# Minibinder design against a DUF4145 domain-containing protein

The target is a DUF4145 domain-containing protein from Actinomycetes.

Target sequence: MTWRPSHTETHRYPNVPEHIAEAATEAYECHSCEHYRGAIMLARAVIEATAKDNSITTGTLFNKIEKMATSGLIRTVIKDAAHGVRELGNEMAHGDFVDPITPEESELVIHLMGEILNDVYQSPAVISQAQQAAQARQAQGGQQ

Starting binder sequence: SRARRARERLIRIAMLISESFSKSYRAARRRRGGDEEEEEEAEADLLEFLRFMARIWELIERLQ

All the structures and binding effects that follow come from computation, not from experiment.

1. We begin with Ala6→Ser in the binder's first helix, and predicted binding is essentially unchanged. The starting design has no reliable placement on the target, so there are no old contacts to compare. Ser6 is modelled resting against the target's Thr102 and hydrogen bonding to it, but this brings no clear gain. The starting sequence remains our working design.

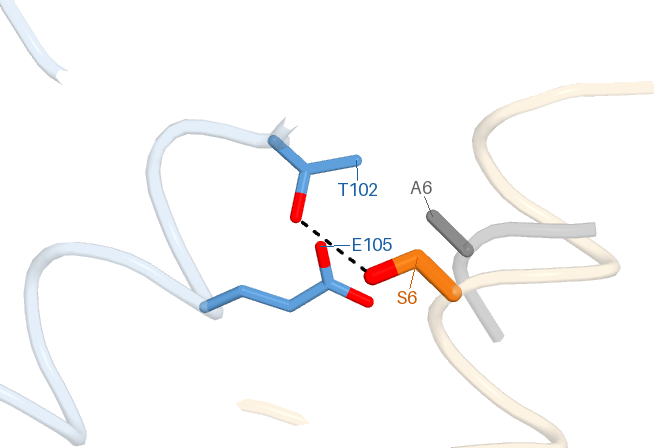
Ala6→Ser near the target's Thr102 and Glu105, with the old side chain in gray, the new one in orange and target residues in blue. Dashes in these pictures mark polar contacts in a single prediction; the text goes by what most predictions agree on, which may be fewer bonds.

2. Next come Arg2→Met and Leu10→Asp, both in the first helix. Predicted binding is reduced. One replacement removes a positive charge and the other adds a negative one, but neither this mutant nor the working design docks convincingly, so contacts cannot explain the drop. We keep neither.

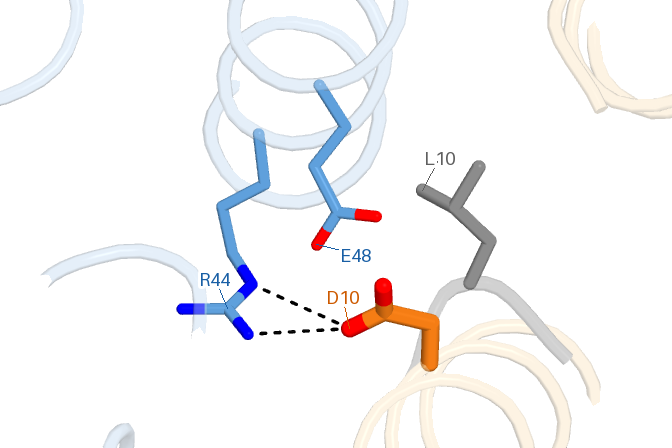
Leu10→Asp with the target's Arg44 and Glu48, the old binder laid onto the new pose.

3. Pairing Ala6→Asn with Glu48→Tyr, in the binder's second helix, leaves predicted binding about the same. Both new side chains are larger than the old ones, and both can form hydrogen bonds. Still, the binder finds no settled position, and the working design stays as it is.

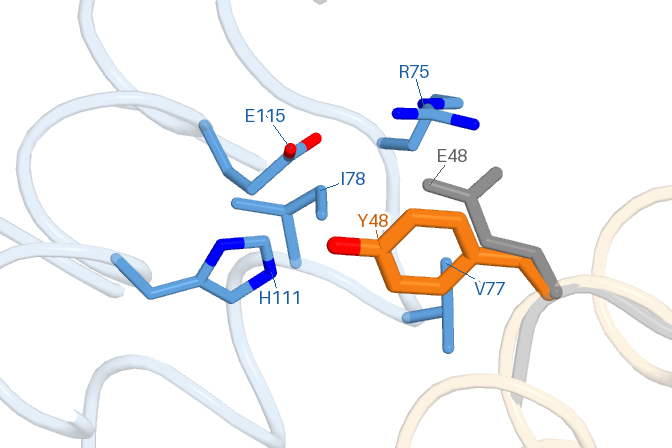
Glu48→Tyr with the target's Arg75, Val77, Ile78, His111 and Glu115.

4. With Arg4→Glu and Glu48→Ser, predicted binding is improved. We now have a defined pose, in which the binder's Ser48 hydrogen bonds to Arg75, on a loop of the target, while Glu4 makes no lasting contact. A small polar residue may fit beside that loop better than glutamate or tyrosine, though we cannot divide the credit between the replacements. This mutant becomes the working design.

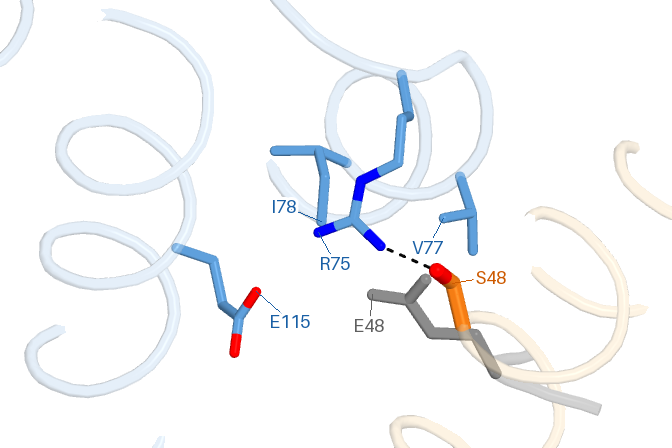
Glu48→Ser with the target's Arg75, Val77, Ile78 and Glu115.

5. Now take Leu59→Arg, in the second helix: predicted binding is greatly reduced. The leucine lies against Glu104, Glu107 and Leu108 on a target helix, and with arginine the pose becomes uncertain. Those glutamates might seem to invite a positive charge. But glutamate also has a nonpolar stem, and the stems, together with Leu108, probably make a seat better suited to leucine. Leu59 stays.

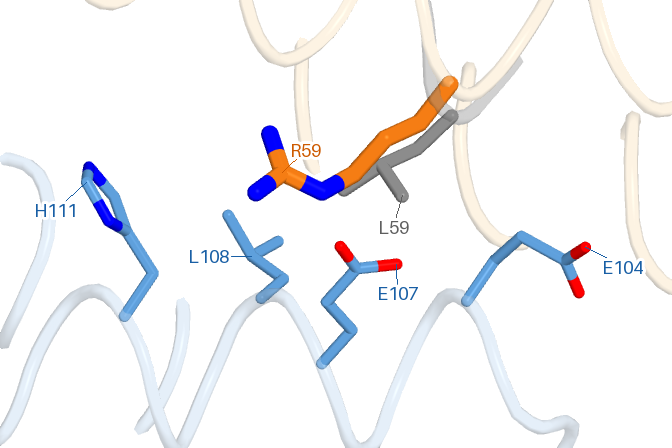
Leu59→Arg with the target's Glu104, Glu107, Leu108 and His111.

6. At the same position, Leu59→His also leaves predicted binding greatly reduced. Leucine's packing against the target's Glu104, Glu107 and Leu108 again gives way to an unreliable pose. Histidine is shorter than arginine and usually neutral, so charge alone is an unlikely explanation. Both side chains are polar, which suggests that this site needs a hydrophobic one, and we retain the leucine.

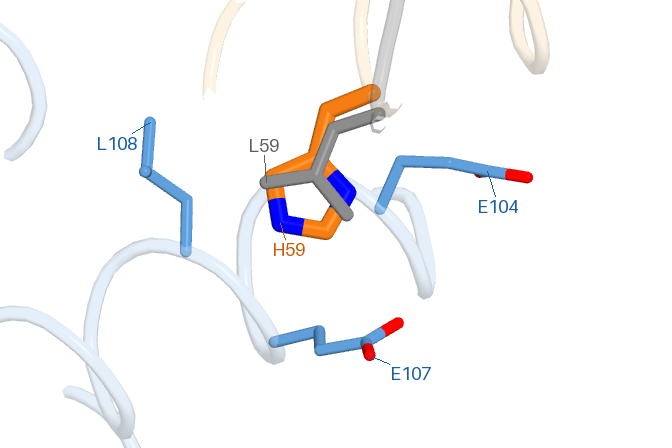
Leu59→His with the target's Glu104, Glu107 and Leu108.

7. This mutant combines Leu10→Gly with Leu59→Arg, and predicted binding is sharply reduced. In the working design, Leu10 only grazes the target's Glu104, Glu105 and Leu108; the mutant has no dependable pose. Glycine removes the side chain and tends to loosen a helix. However, Arg59 was very damaging by itself, so we learn little about position 10, and we discard both replacements.

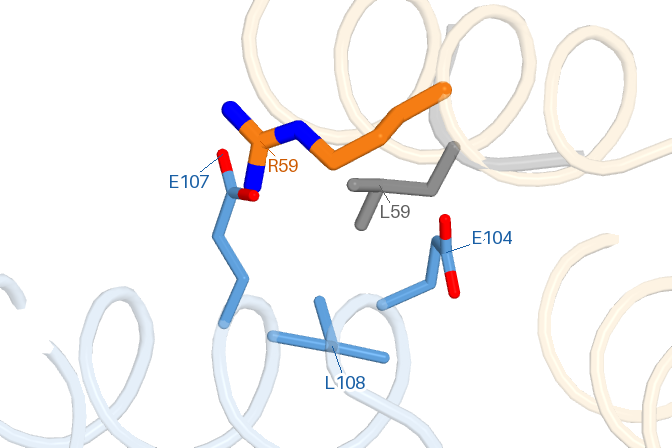
Leu59→Arg with the target's Glu104, Glu107 and Leu108, the mutant laid onto the earlier design's pose.

8. Near the end of the second helix, Leu63→Phe reduces predicted binding. Leu63 rests on the target's Glu104, whereas the phenylalanine mutant cannot be placed with confidence. Both residues are hydrophobic, so the likely issue is shape: a broad, rigid ring may not fit where a branched chain does. We stay with leucine.

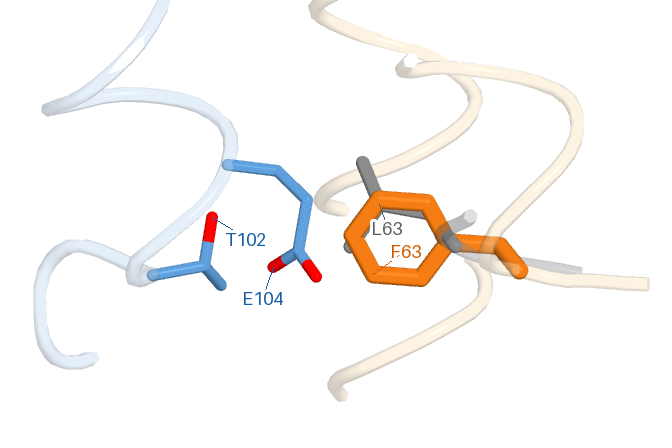
Leu63→Phe with the target's Thr102 and Glu104.

9. Back in the first helix, we try Arg2→Met and Ala6→Tyr. Predicted binding is much reduced. The binder's Arg2 and Ala6 sit against a target loop, at Pro100 and Thr102 respectively, and the mutant loses that well-defined placement. Tyrosine may be too bulky for the space alanine occupies, but the methionine could also contribute. Neither is carried forward.

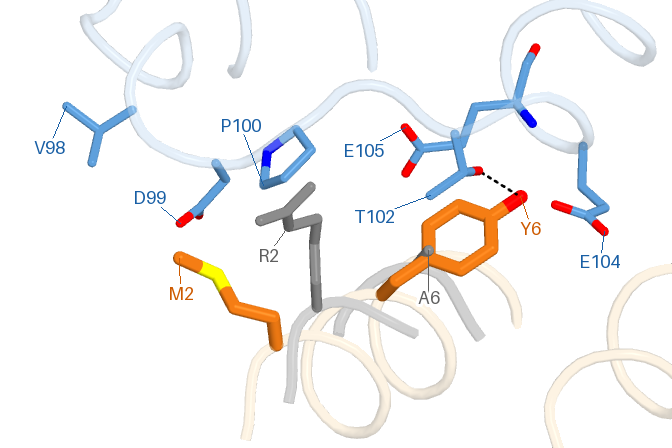
Ala6→Tyr and Arg2→Met with the target's Val98, Asp99, Pro100, Thr102, Glu104 and Glu105.

10. For Arg55→Phe, in the second helix, predicted binding is greatly improved. The arginine forms a salt bridge with the target's Glu107, and both hydrogen bonds to and leans on its His111. Phenylalanine gives up the polar bonds and lies across Glu107, Leu108 and His111, while the binder's Ile56 also comes into contact with Leu108. Covering this partly nonpolar patch is apparently worth more than a salt bridge that must compete with water. Phe55 joins the working design.

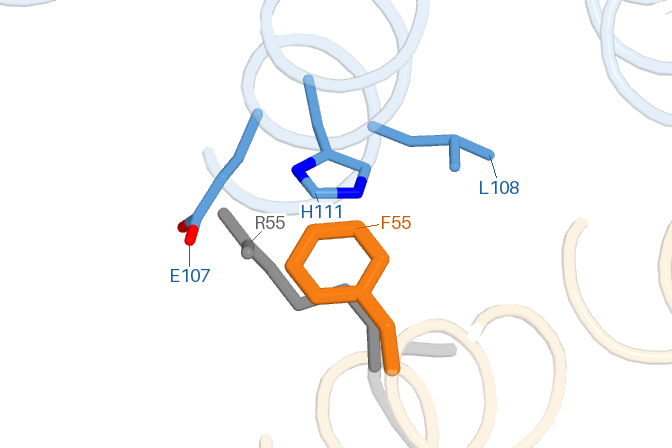
Arg55→Phe with the target's Glu107, Leu108 and His111.

11. One helical turn away, Phe52→Gln gives reduced predicted binding. The ring nestles among the target's Val77, Ile78, Ala81, Leu108 and His111. Glutamine still touches Val77, reaches Glu115, and hydrogen bonds to His111 and Glu115, but it loses Ile78, Ala81 and Leu108. The new bonds seem a poor exchange for filling a hydrophobic hollow, so Phe52 remains.

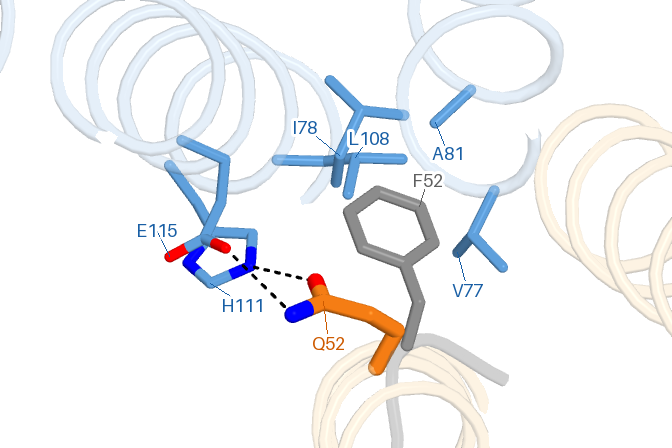
Phe52→Gln with the target's Val77, Ile78, Ala81, Leu108, His111 and Glu115.

12. When Leu10→Arg is combined with Ser48→Tyr, predicted binding is strongly reduced. In the working design, Leu10 presses on the target's Glu105 and Ser48 hydrogen bonds to its Arg75; the mutant has no trustworthy pose. Tyrosine could crowd the loop, or arginine could be a poor substitute for leucine's nonpolar contact. We cannot tell which, and we keep neither.

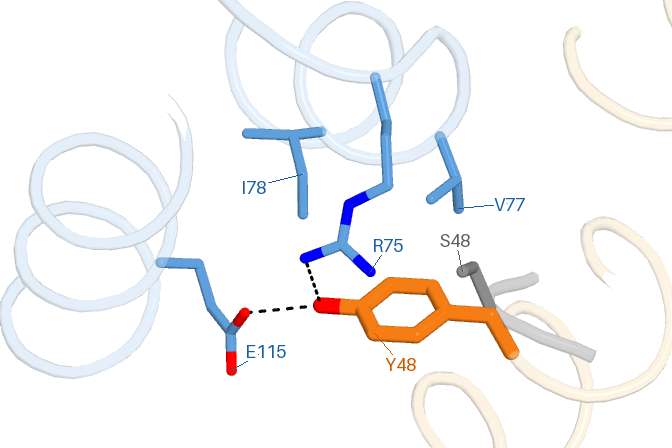
Ser48→Tyr with the target's Arg75, Val77, Ile78 and Glu115.

13. Moving along the first helix to Ser20→Leu, we find predicted binding improved. Serine's hydrogen bond to the target's Asp80 gives way to leucine packing on the same residue. The neighbors adjust too: the binder's Ile17 meets the target's Gly84, Phe21 meets Val77, and Ser24 takes up a hydrogen bond to Asp80, although Phe52 leaves Ile78. Leucine favors helices and offers more surface, which may seat this stretch more snugly. We adopt it into the working design.

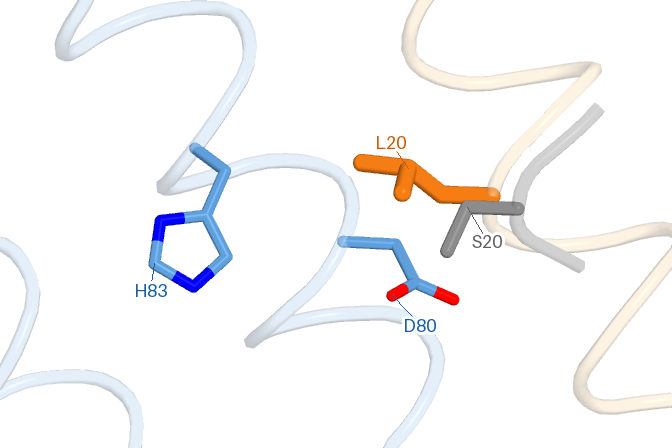
Ser20→Leu with the target's Asp80 and His83.

14. The next replacement is Ile17→Val, and predicted binding is reduced. Valine, one carbon smaller, still touches the target's Asp80 and Ala81 but no longer reaches Gly84. The binder also loses the contacts of Phe21 with Val77, Ser24 with Asp80, and Ile56 with Leu108. Glycine leaves a dip in the target's helix, and isoleucine's extra reach probably helps fill it. We keep Ile17.

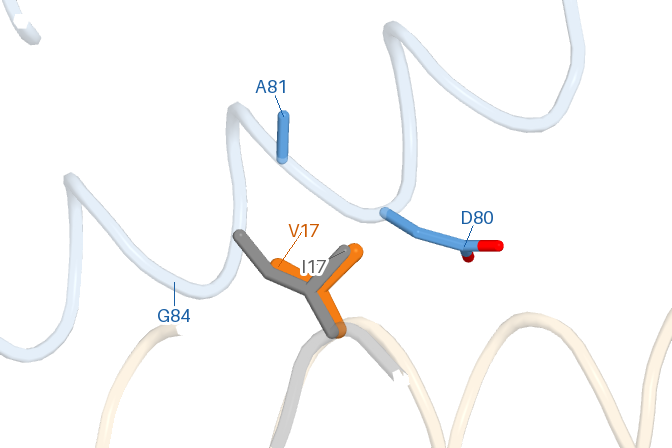
Ile17→Val with the target's Asp80, Ala81 and Gly84.

15. Phe21→Trp together with Asp45→His leaves predicted binding greatly reduced. Phe21 lies on the target's Val77, but tryptophan merely brushes Asp80. On the second helix, Asp45 has only a faint contact with Val77, and histidine settles against the target's Thr76 instead. The binder's Ile17 also loses Gly84, and Ser24 loses its bond to Asp80. The larger ring may push the helices apart, though the histidine could share the blame. Both are dropped.

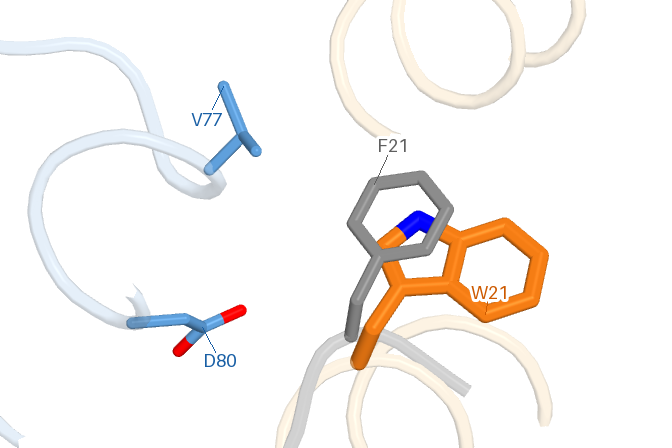
Phe21→Trp with the target's Val77 and Asp80.

16. Here is Leu10→Glu on its own: predicted binding is severely reduced. Leucine sits against the target's Glu105, and with glutamate the pose is no longer reliable. Repulsion between like charges is plausible. Yet mutants carrying aspartate, glycine or arginine here also fared badly, albeit alongside other replacements, so the common factor may be the loss of a hydrophobic side chain. Leu10 stays.

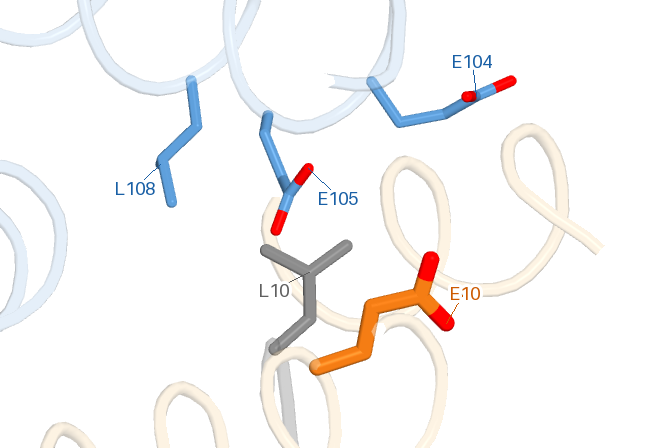
Leu10→Glu with the target's Glu104, Glu105 and Leu108, the mutant laid onto the earlier design's pose.

17. With Arg2→Val and Ile56→Leu, predicted binding is improved. Each new residue keeps its predecessor's partner on the target, Pro100 for Val2 and Leu108 for Leu56. Elsewhere, the binder's Arg9 gains packing on the target's Leu88, and Phe21 gains a backbone hydrogen bond with Asp80. This may reflect a subtle improvement in fit, but the contacts do not show which replacement is responsible. Both enter the working design.

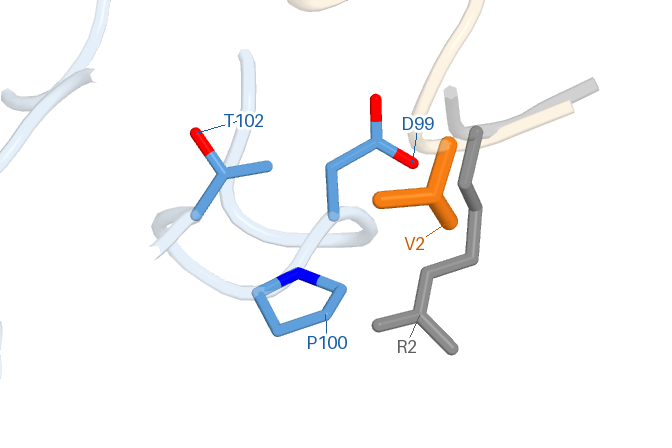
Arg2→Val with the target's Asp99, Pro100 and Thr102.

18. Consider Arg9→Lys with Phe21→Leu, for which predicted binding is greatly reduced. Arg9 lies on the target's Leu88 and forms salt bridges with Asp99 and Glu105. Lysine keeps Glu105 and picks up Glu91, but loses Leu88 and Asp99. Leu21 scarcely reaches Asp80, giving up phenylalanine's backbone bond there and its packing on Val77. The target's Glu105 also trades contact with the binder's Leu10 for Ala6. Preserving charge and hydrophobicity is evidently not enough, though either replacement could be the main cause, and we keep neither.

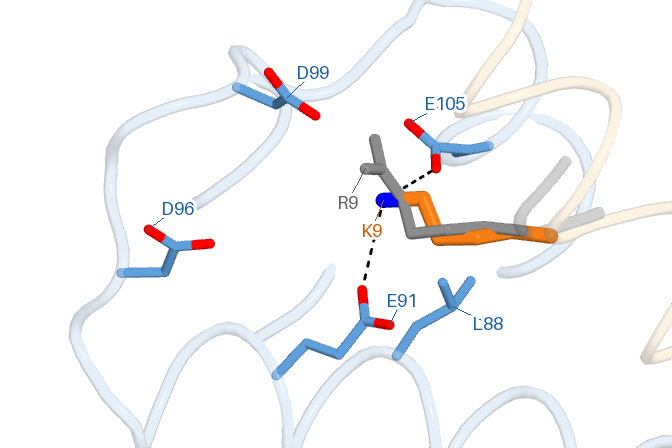
Arg9→Lys with the target's Leu88, Glu91, Asp96, Asp99 and Glu105.

The best design overall is mutant 17, which carries Arg2→Val, Arg4→Glu, Ser20→Leu, Glu48→Ser, Arg55→Phe and Ile56→Leu. Its predicted binding is greatly improved over the start, and its interface is modelled with confidence.

Final binder sequence: SVAERARERLIRIAMLISELFSKSYRAARRRRGGDEEEEEEAEADLLSFLRFMAFLWELIERLQ

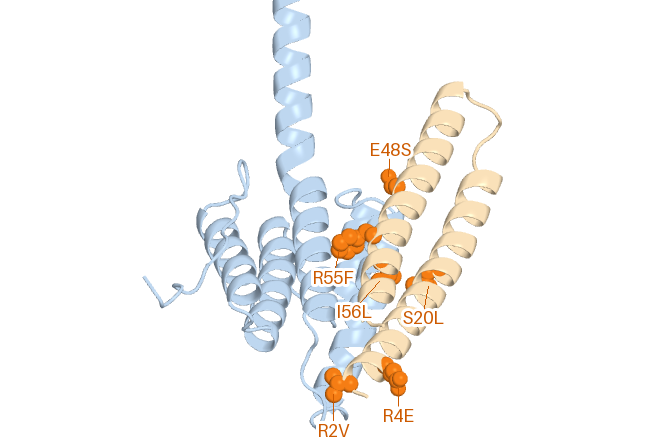
The whole final complex, with the target in pale blue, the binder in pale orange and the side chains that differ from the start as orange spheres.

So what does this target want? The predictions favor close hydrophobic packing across two of its helices, even though the surface is rich in acidic residues. On the binder's second helix, that means phenylalanines at 52 and 55, covering the target's Leu108 and His111, with Phe52 also reaching Ala81. It means leucines at 56, 59 and 63, along the target's stretch from Thr102 to Leu108. On the first helix, the predictions favor Leu10 against the target's Glu105, Ile17 long enough to reach Gly84, Leu20 over Asp80, and probably Phe21 on Val77.

Polar contacts lie around this core. In the final model, the binder's Arg5, Arg9, Arg12 and Arg62 pair with the target's Asp99, Glu105, Glu91 and Glu107, and a small Ser48 bonds to its Arg75. None of these was tested alone, so they are less certain guides.

The predictions argue against polar side chains at binder positions 52 and 59, glutamate at 10, a shorter residue at 17 and an aromatic ring at 63. More tentatively, they discourage bulky rings at 6 and 48, and exchanging Phe21 for tryptophan or leucine. Above all, they favor a side chain that fits the local surface over one chosen simply because an opposite charge is nearby.